# A nanobody against a bacterial N-acetyltransferase

The target, a bacterial N-acetyltransferase: MAGSDPWVTLGRTFAQSLAIMQDPAREVFLAMVDGERVGFVVLWMAGPFSGYLQSLCLAPAWRGRGIGGAVLALAEAWVFERSPNVFLCVSSFNPDARRLYERAGYTLVGELPEFMVAGHSEYLFRKTRGPLSSVQG

The starting nanobody, numbered sequentially along its chain: QVQLVESGGGLVRTGGSLRLSCAASGSINDIFHWKWYRQAPGLQREWIATIGNRRVTMYASSVEGRFTGSRENEETVYLYLNNLEPEDTAVYYCEVVNSRTLEGYWGQGTQVTVSS

In silico complex, binder last:
């Protein structure tokens, strides 16, 4: 669902993620509703997986209201203006998040066994608008 | 064919505020979203805000807390610029983007100049 668990891709809290806002290799966006901070997005726009959605985090009070889907859509649009792919990982123990991203048009690219947690996999997913050769700008 | 016109720019002192407006030639439905950009002389155009559906707005971290975007209606959005600094001097542009095709329509821009 558009609840708390599907919208926290790597388990980072709002407070923990503020400490990484100073990293110049990442793009951090603040999500607001009616003047109130509701969450944030962290994207990596460099490297072989340019367009990597590292985090999409909503404050607890705003979860389960469809806001996560709206934030995801805006982040995707931002990436797609600059690059043809959005990548993300979903932990093997989070099937609700997997279903959410599959419904949003993400497809499985591969599995990273024990990438983050012993005994569990991270599944790499991608949503694409086409090959890199068609988006040279 | 969508035409956009930005307005509300001008000369303001450091610490001052302005409200920019972007008006469309007709109603903009919710398949589009509105964006604000700025471009200082000799620099690349910088994205600063996106105004989406469900009253969700997203901001570049560089302007967080100082700039606020809002949708007035289906034809007009605002950008409130507060606590302005000389570094905020730029031409400010509005764009509407079809979220499915990524086709965008731009306004002509409005100049903001922040003096010391």
């Amino acid at each position: 669902m558009a609840g708390s668990d599907p919208w926290v891709t790597l388990g980072r809290t709002f407070a923990q993620s503020l400490a990484i806002m100073q990293d110049p290799a990442r793009e951090v966006f603040l999500a607001m509703v009616d003047g109130e901070r509701v969450g944030f997005v962290v994207l990596w726009m460099a490297g072989p997986f340019s367009g990597y959605l590292q985090s999409l985090c909503l404050a607890p009070a705003w979860r389960g209201r469809g806001i996560g889907g709206a934030v995801l859509a805006l982040a995707e649009a931002w990436v797609f203006e600059r690059s043809p792919n959005v990548f993300l990982c979903v932990s093997s123990f989070n099937p609700d998040a997997r279903r959410l991203y599959e419904r949003a048009g993400y497809t499985l690219v591969g599995e990273l066994p024990e990438f983050m947690v012993a005994g569990h996999s991270e599944y790499l997913f991608r949503k694409t608008r086409g090959p890199l050769s068609s988006v040279q700008g | 064919q969508v035409q956009l016109v930005e307005s509300g720019g001008g000369l303001v002192r450091t610490g001052g505020s302005l409200r920019l407006s972007c008006a469309a030639s007709g109603s903009i439905n919710d398949i589009f979203h509105w964006k604000w950009y700025r471009q200082a002389p000799g620099l690349q155009r910088e994205w600063i805000a996106t105004i989406g559906n469900r009253r969700v707005t997203m901001y570049a971290s560089s302007v967080e807390g100082r700039f606020t975007g809002s949708r007035e209606n289906e034809e007009t959005v605002y950008l409130y610029l507060n606590n302005l600094e000389p570094e905020d001097t730029a031409v400010y542009y509005c764009e509407v983007v079809n979220s499915r095709t990524l086709e965008g329509y731009w306004g002509q821009g409005t100049q903001v100049t922040v003096s010391s």

All structures and outcomes here are computed predictions, and none has been tested at the bench.

## The CDR2 backbone and the CDR3 loop

With T57S in place, the binder's hold on the target is predicted to tighten. Thr57, in CDR2, makes a backbone-to-backbone hydrogen bond with Met32 on a target strand, and serine keeps it. Elsewhere, binder Met58 gains contact with target Trp78, while binder Arg54 loses its bond to the backbone of target Arg65. Shedding threonine's methyl group may let the strands settle together more easily. This becomes the running best.

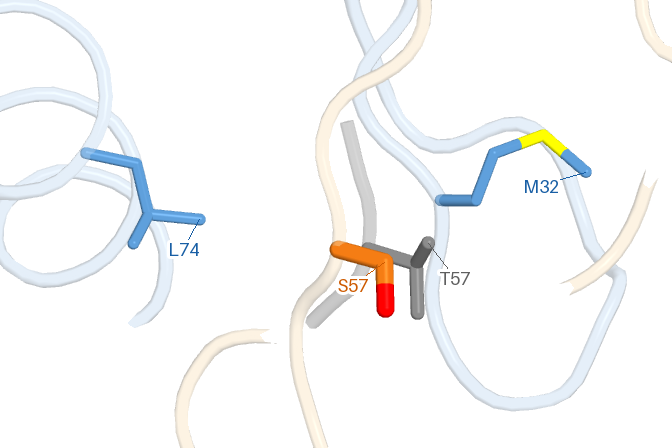
T57S near target Met32 and Leu74, with the old side chain in gray, the new one in orange and target residues in blue. These views use one predicted model apiece and draw its polar contacts as dashes; some don't hold up in repeat predictions, and the text doesn't count them.

The L102V variant, set against the running best, is a weaker binder in the prediction. Leu102, in CDR3, lies against target Phe80, Glu81 and Arg129. Valine keeps the first two but no longer reaches Arg129, which probably explains the loss. Leucine stays.

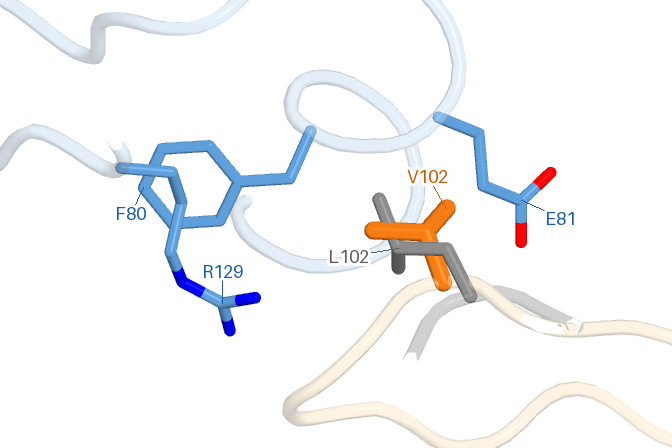
L102V with target Phe80, Glu81 and Arg129.

For S99M, the computed verdict is an impaired binder. Ser99, also in CDR3, only grazes target Arg129, whereas methionine rests against Ala77 on the target helix. That new contact may not repay the cost of ordering a long, flexible side chain, and we keep serine.

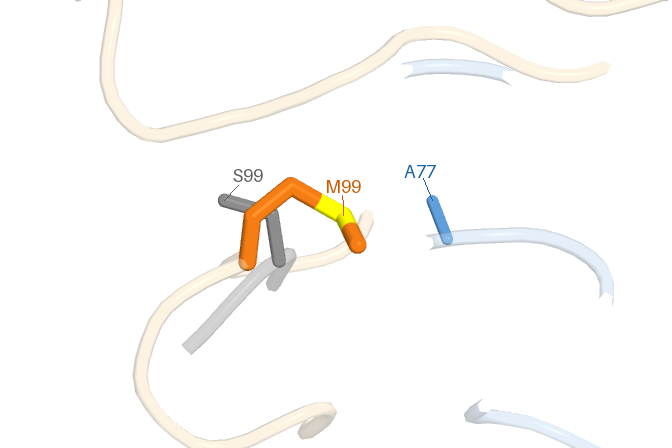
S99M beside target Ala77.

## Side chains facing the target's strand and helix

If you make R55S/M58L/V97L, predicted binding goes up. In CDR2, Arg55 by now only skims target Met32, Val33 and Asp34, while serine hydrogen-bonds to Asp34. Leu58 keeps methionine's contacts with target Phe29, Leu74 and Ala75 and trades Trp78 for Ala31, a hydrophobic setting well suited to leucine. In CDR3, Leu97 leans on target Glu81, which valine hardly reached. Binder Val56 also picks up target Val71. We cannot divide the credit, and all three swaps go forward.

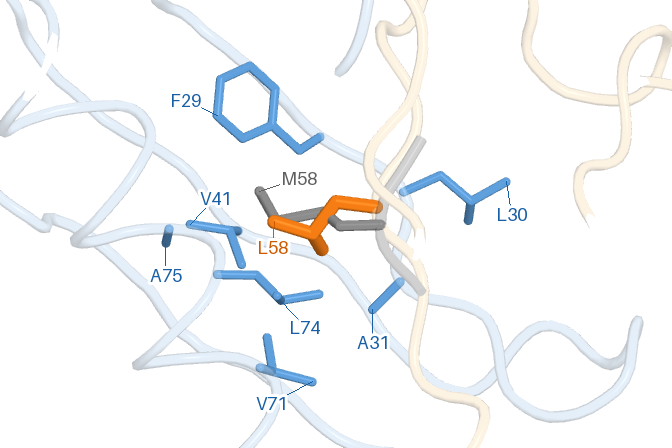
M58L among target Phe29, Ala31, Val71, Leu74 and Ala75.

Binding after L97F is expected to be worse than that of the running best. Phenylalanine sits against target Glu81 just as leucine does. Binder Ser99 gains a backbone hydrogen bond to target Arg129, but binder Leu102 comes away from target Phe80. The ring may be nudging CDR3 out of position, so Leu97 stays.

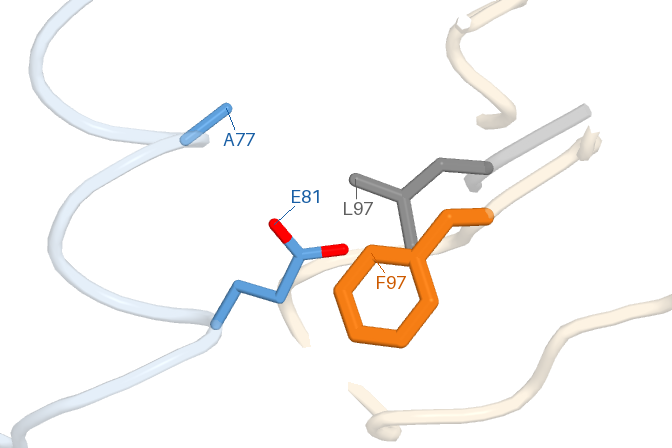
L97F with target Ala77 and Glu81.

The prediction for S55Y is impaired binding. Serine's hydrogen bond to target Asp34 disappears, and tyrosine merely brushes Met32, Val33 and Asp34. Both residues carry a hydroxyl, but tyrosine probably holds it too far out to meet the carboxylate. Ser55 is retained.

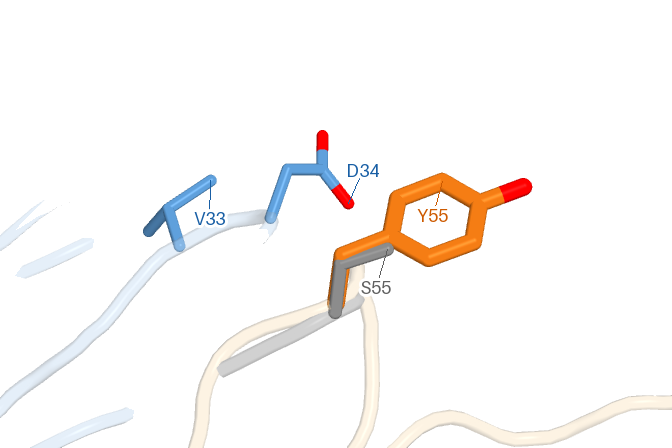
S55Y next to target Val33 and Asp34.

With L58Y/L97Y/L102I, the modelled hold on the target loosens drastically. The leucines being replaced all touch the target: Leu58 at Phe29, Ala31, Leu74 and Ala75, Leu97 at Glu81, and Leu102 at Phe80 and Arg129. The variant cannot be placed reliably, so there are no new contacts to read. Crowding by the tyrosines is plausible, but no single swap can be blamed, and none is kept.

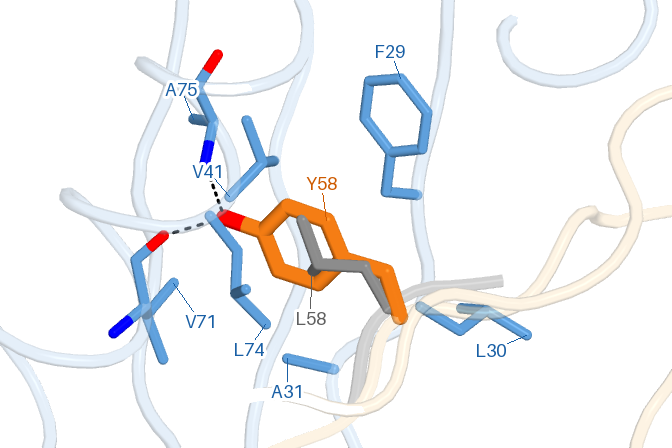
L58Y among target Phe29, Ala31, Val71, Leu74 and Ala75.

Set against the running best, G52Y is predicted to be a far weaker binder. Gly52, in CDR2, just grazes Leu74 on the target helix, and with tyrosine no convincing binding arrangement emerges. There may be no room for a ring here, or the loop may need glycine's backbone freedom. Glycine stays.

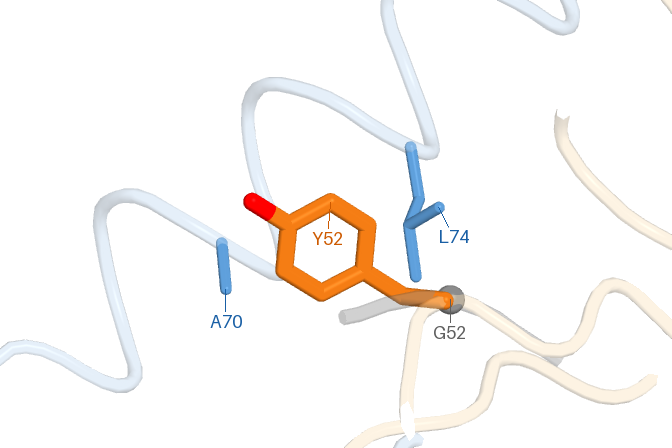
G52Y near target Ala70 and Leu74.

S55R/L58M/L102G comes out of the calculation as an impaired binder. Arg55 replaces serine's hydrogen bond to target Asp34 with a salt bridge, Met58 lacks leucine's contact with target Ala31, and Gly102 gives up target Phe80 and Arg129. Binder Val56 also loses target Val71, and binder Arg100 loses its backbone hydrogen bond to Arg129. The salt bridge apparently cannot offset these losses, and the variant is dropped.

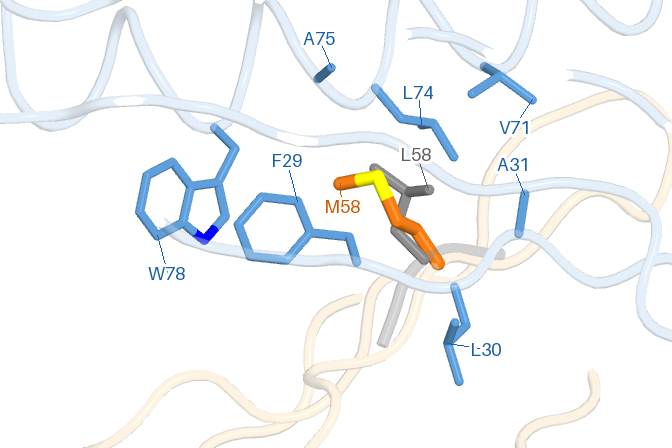
L58M with target Phe29, Ala31, Leu74, Ala75 and Trp78.

If you make L102R, expected binding goes down. Arginine still lies against target Arg129, but now puts one positive charge beside another, and it lacks leucine's contact with target Phe80. Binder Arg100 again loses its backbone bond to Arg129. Repulsion and poorer packing probably both contribute, so Leu102 remains.

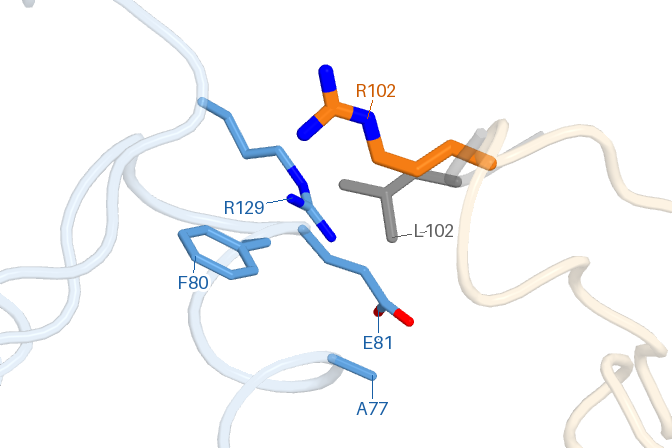
L102R with target Ala77, Phe80, Glu81 and Arg129.

## CDR1 and the CDR2 strand

Predicted binding after W34R is worse than that of the running best. Neither tryptophan nor arginine at this CDR1 position keeps in contact with the target, so the interface offers no explanation. This position usually points into a nanobody's core, where a charge could disturb the fold. Binder Trp34 stays.

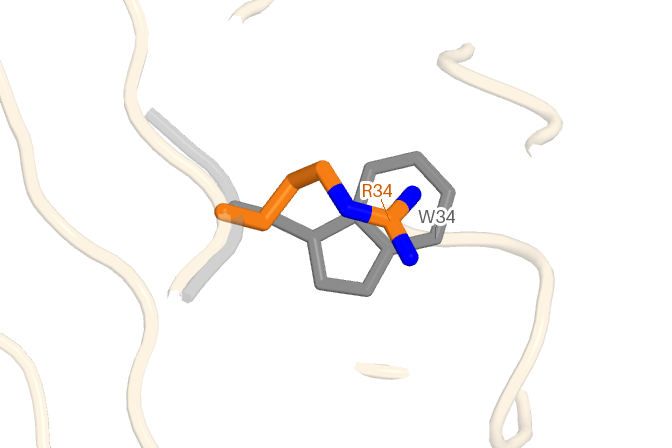
W34R, with no target residue close enough to be drawn.

For V56L/S57P/R100T, the model gives severely impaired binding. In the running best, Val56 nestles against target Ala70, Val71 and Leu74, Ser57 pairs with the backbone of target Met32, and Arg100 bonds through its backbone to target Arg129. The variant finds no dependable placement. Proline is a natural suspect, since it lacks the amide hydrogen used in strand pairing, but this trial does not isolate it. All three swaps are discarded.

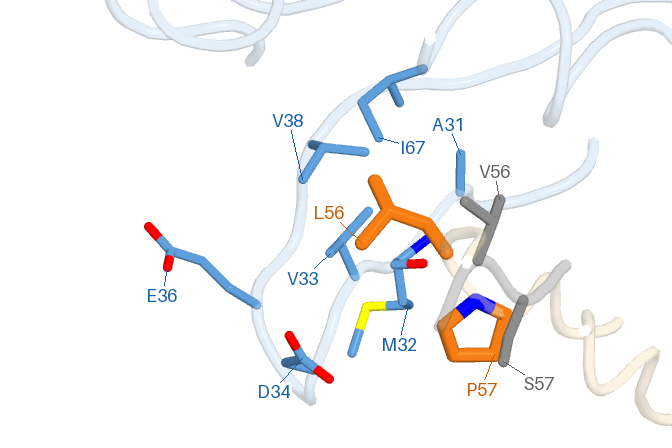
V56L and S57P, laid onto the earlier design's pose, near target Ala31, Met32, Val33, Asp34 and Ile67.

With T50M, the binder's hold is predicted to stay about the same. Thr50, in CDR2, scarcely reaches target Leu74, while methionine settles against both Leu74 and Trp78. Binder Glu64 gains packing against target Arg37, and binder Lys35 is no longer near the like charge of target Arg82. These changes look favorable, so the contacts do not explain the flat result. We continue with Thr50.

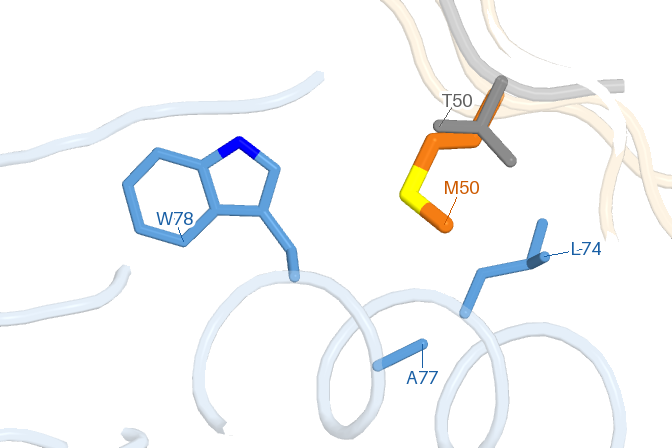
T50M with target Leu74, Ala77 and Trp78.

The S57G variant is computed to be a stronger binder than the running best. The backbone bond to target Met32 survives, and contacts appear elsewhere: binder Val56 with target Val33, framework Thr68 with target Gly35, and binder Leu102 with target Glu81. From threonine to serine to glycine, each reduction in size has helped, suggesting that this position works through its backbone and that less bulk allows a closer fit. Gly57 joins the running best.

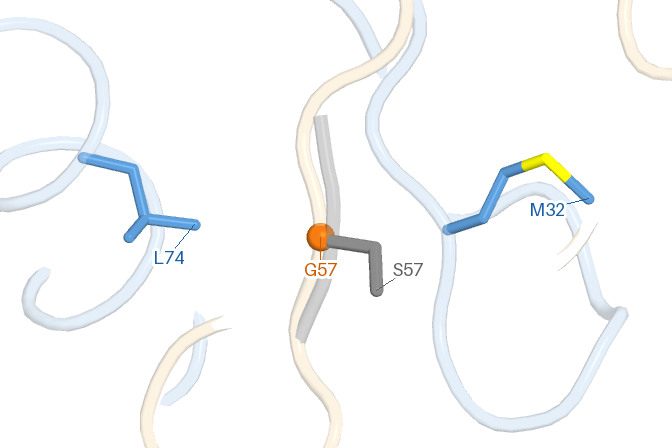
S57G near target Met32 and Leu74.

## The CDR3 loop and Tyr59

The predicted verdict on S99N/R100N/L102N is a roughly equivalent binder. Asn99, where serine only grazed target Arg129, makes a backbone hydrogen bond to it, while Asn100 loses the one arginine made. Asn102 exchanges leucine's packing on target Phe80, Glu81 and Arg129 for a hydrogen bond to the Phe80 backbone. Polar contacts can apparently stand in for packing here, at least in this combination. The running best is unchanged.

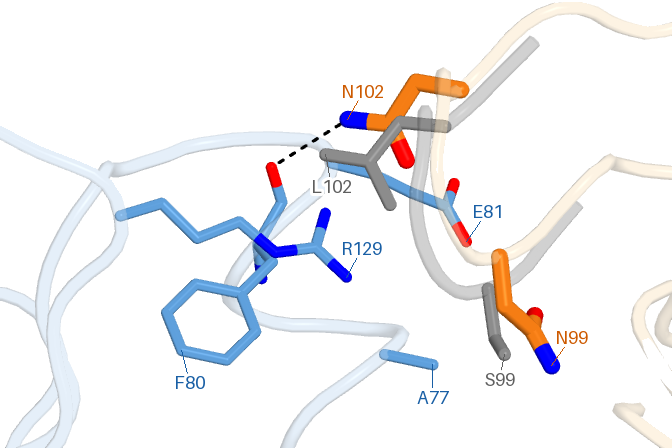
L102N and S99N with target Ala77, Phe80, Glu81 and Arg129.

If you make Y59G/S99F/L102G, modelled binding falls sharply. Gly59, in CDR2, keeps the backbone bond to target Leu30 but lacks tyrosine's contact with Met32. Neither Phe99 nor Gly102 holds on to the target, so Leu102's packing is gone. Binder Val56 loses target Val33, Leu58 loses target Ala31, and Arg100 loses its bond to target Arg129. Binder Ser55 gains hydrogen bonds to target Asp34, but these seem a poor return for losses in both loops. Nothing is carried forward.

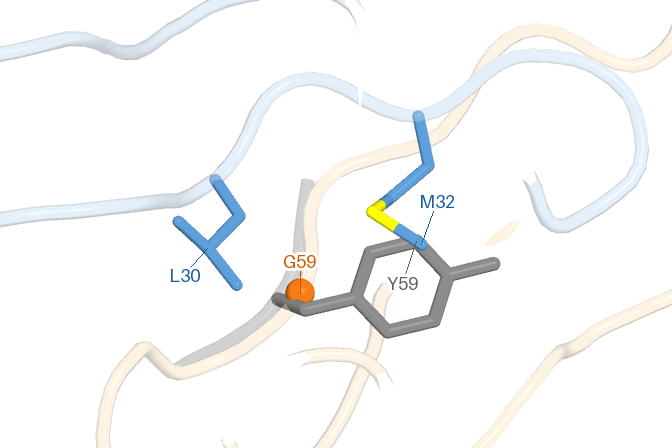
Y59G beside target Leu30 and Met32.

## CDR1 against the helix

Binding after H33V is predicted to be about on par with that of the running best. Valine touches target Leu74 as histidine does, suggesting that this contact needs no ring. Binder Leu58 gains target Val41, while binder Leu102 loses target Glu81. His33 stays.

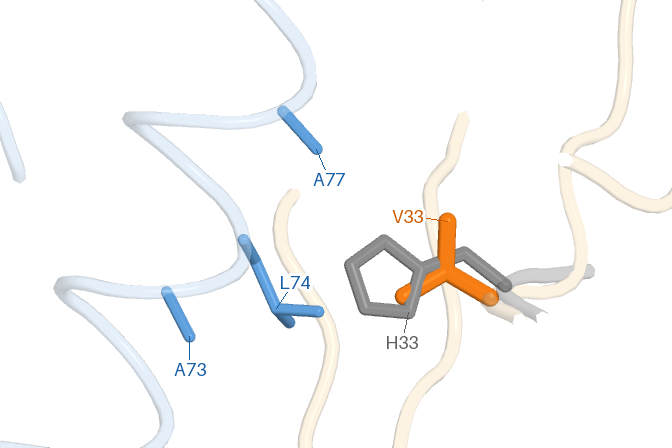
H33V with target Ala73, Leu74 and Ala77.

The prediction for H33I/W34V/L102G is greatly impaired binding. Isoleucine preserves histidine's contact with target Leu74, and binder Val34, like the tryptophan, makes no lasting contact. Gly102 abandons target Phe80, Glu81 and Arg129. Binder Glu64 and Arg100 lose their backbone hydrogen bonds to target Arg37 and Arg129, respectively. A detached CDR3 and an underfilled core could both contribute, though the trial cannot separate them. The swaps are not kept.

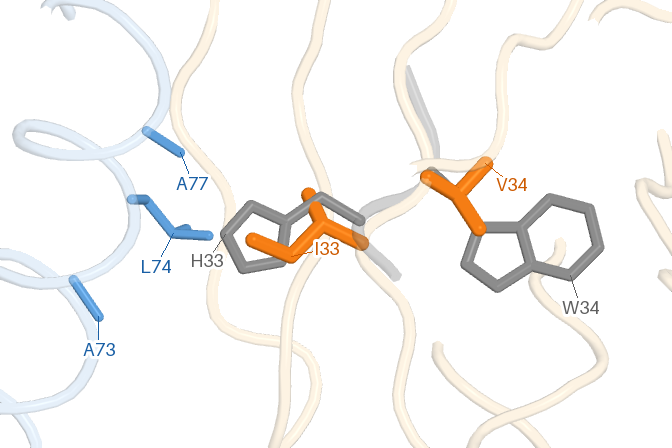
H33I and W34V near target Ala73, Leu74 and Ala77.

## The interface as a whole

The best design overall carries R55S/T57G/M58L/V97L. It is predicted to bind far better than the starting nanobody, and its interface is modelled with confidence.

Its sequence: QVQLVESGGGLVRTGGSLRLSCAASGSINDIFHWKWYRQAPGLQREWIATIGNRSVGLYASSVEGRFTGSRENEETVYLYLNNLEPEDTAVYYCEVLNSRTLEGYWGQGTQVTVSS

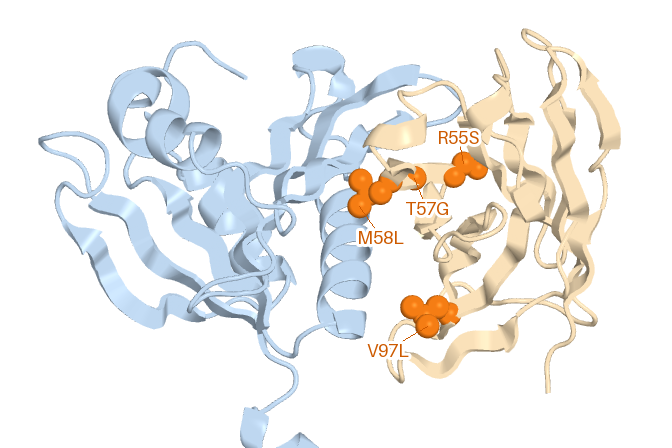
The final complex, with the target in pale blue, the binder in pale orange and the side chains that differ from the start as orange spheres.

The predictions favor a binder that pairs with the target's strand and covers the neighboring helix. Binder Gly57, Tyr59 and Ser61 make backbone bonds to target Met32, Leu30 and Val28, and position 57 does best with no side chain. Hydrophobic residues surround this pairing: Tyr59 on target Met32, Val56 on Val33 and Ala70, framework Trp47 on Phe29 and Trp78, and Leu58 among Phe29, Ala31, Leu74 and Ala75. Position 33 covers target Leu74 about equally well as histidine or valine. Serine is preferred to tyrosine at 55, although its bond to target Asp34 comes and goes.

Farther along the helix, binder Lys35 forms a salt bridge with target Glu81, and Leu97 lies against the same residue, faring better than phenylalanine. The Arg100 backbone holds target Arg129, and Leu102 spans Phe80, Glu81 and Arg129. Only asparagine, with accompanying swaps, matches leucine at 102.

The predictions argue against a bulky ring at 52, methionine at 99, valine or arginine at 102, and arginine in place of binder Trp34. Proline at 57, tyrosine at 58, and glycine at 59 or 102 also merit caution, though they appear only in combinations. Above all, they favor keeping the backbone pairing and CDR3's hold on the target together, with side chains that fit the space available.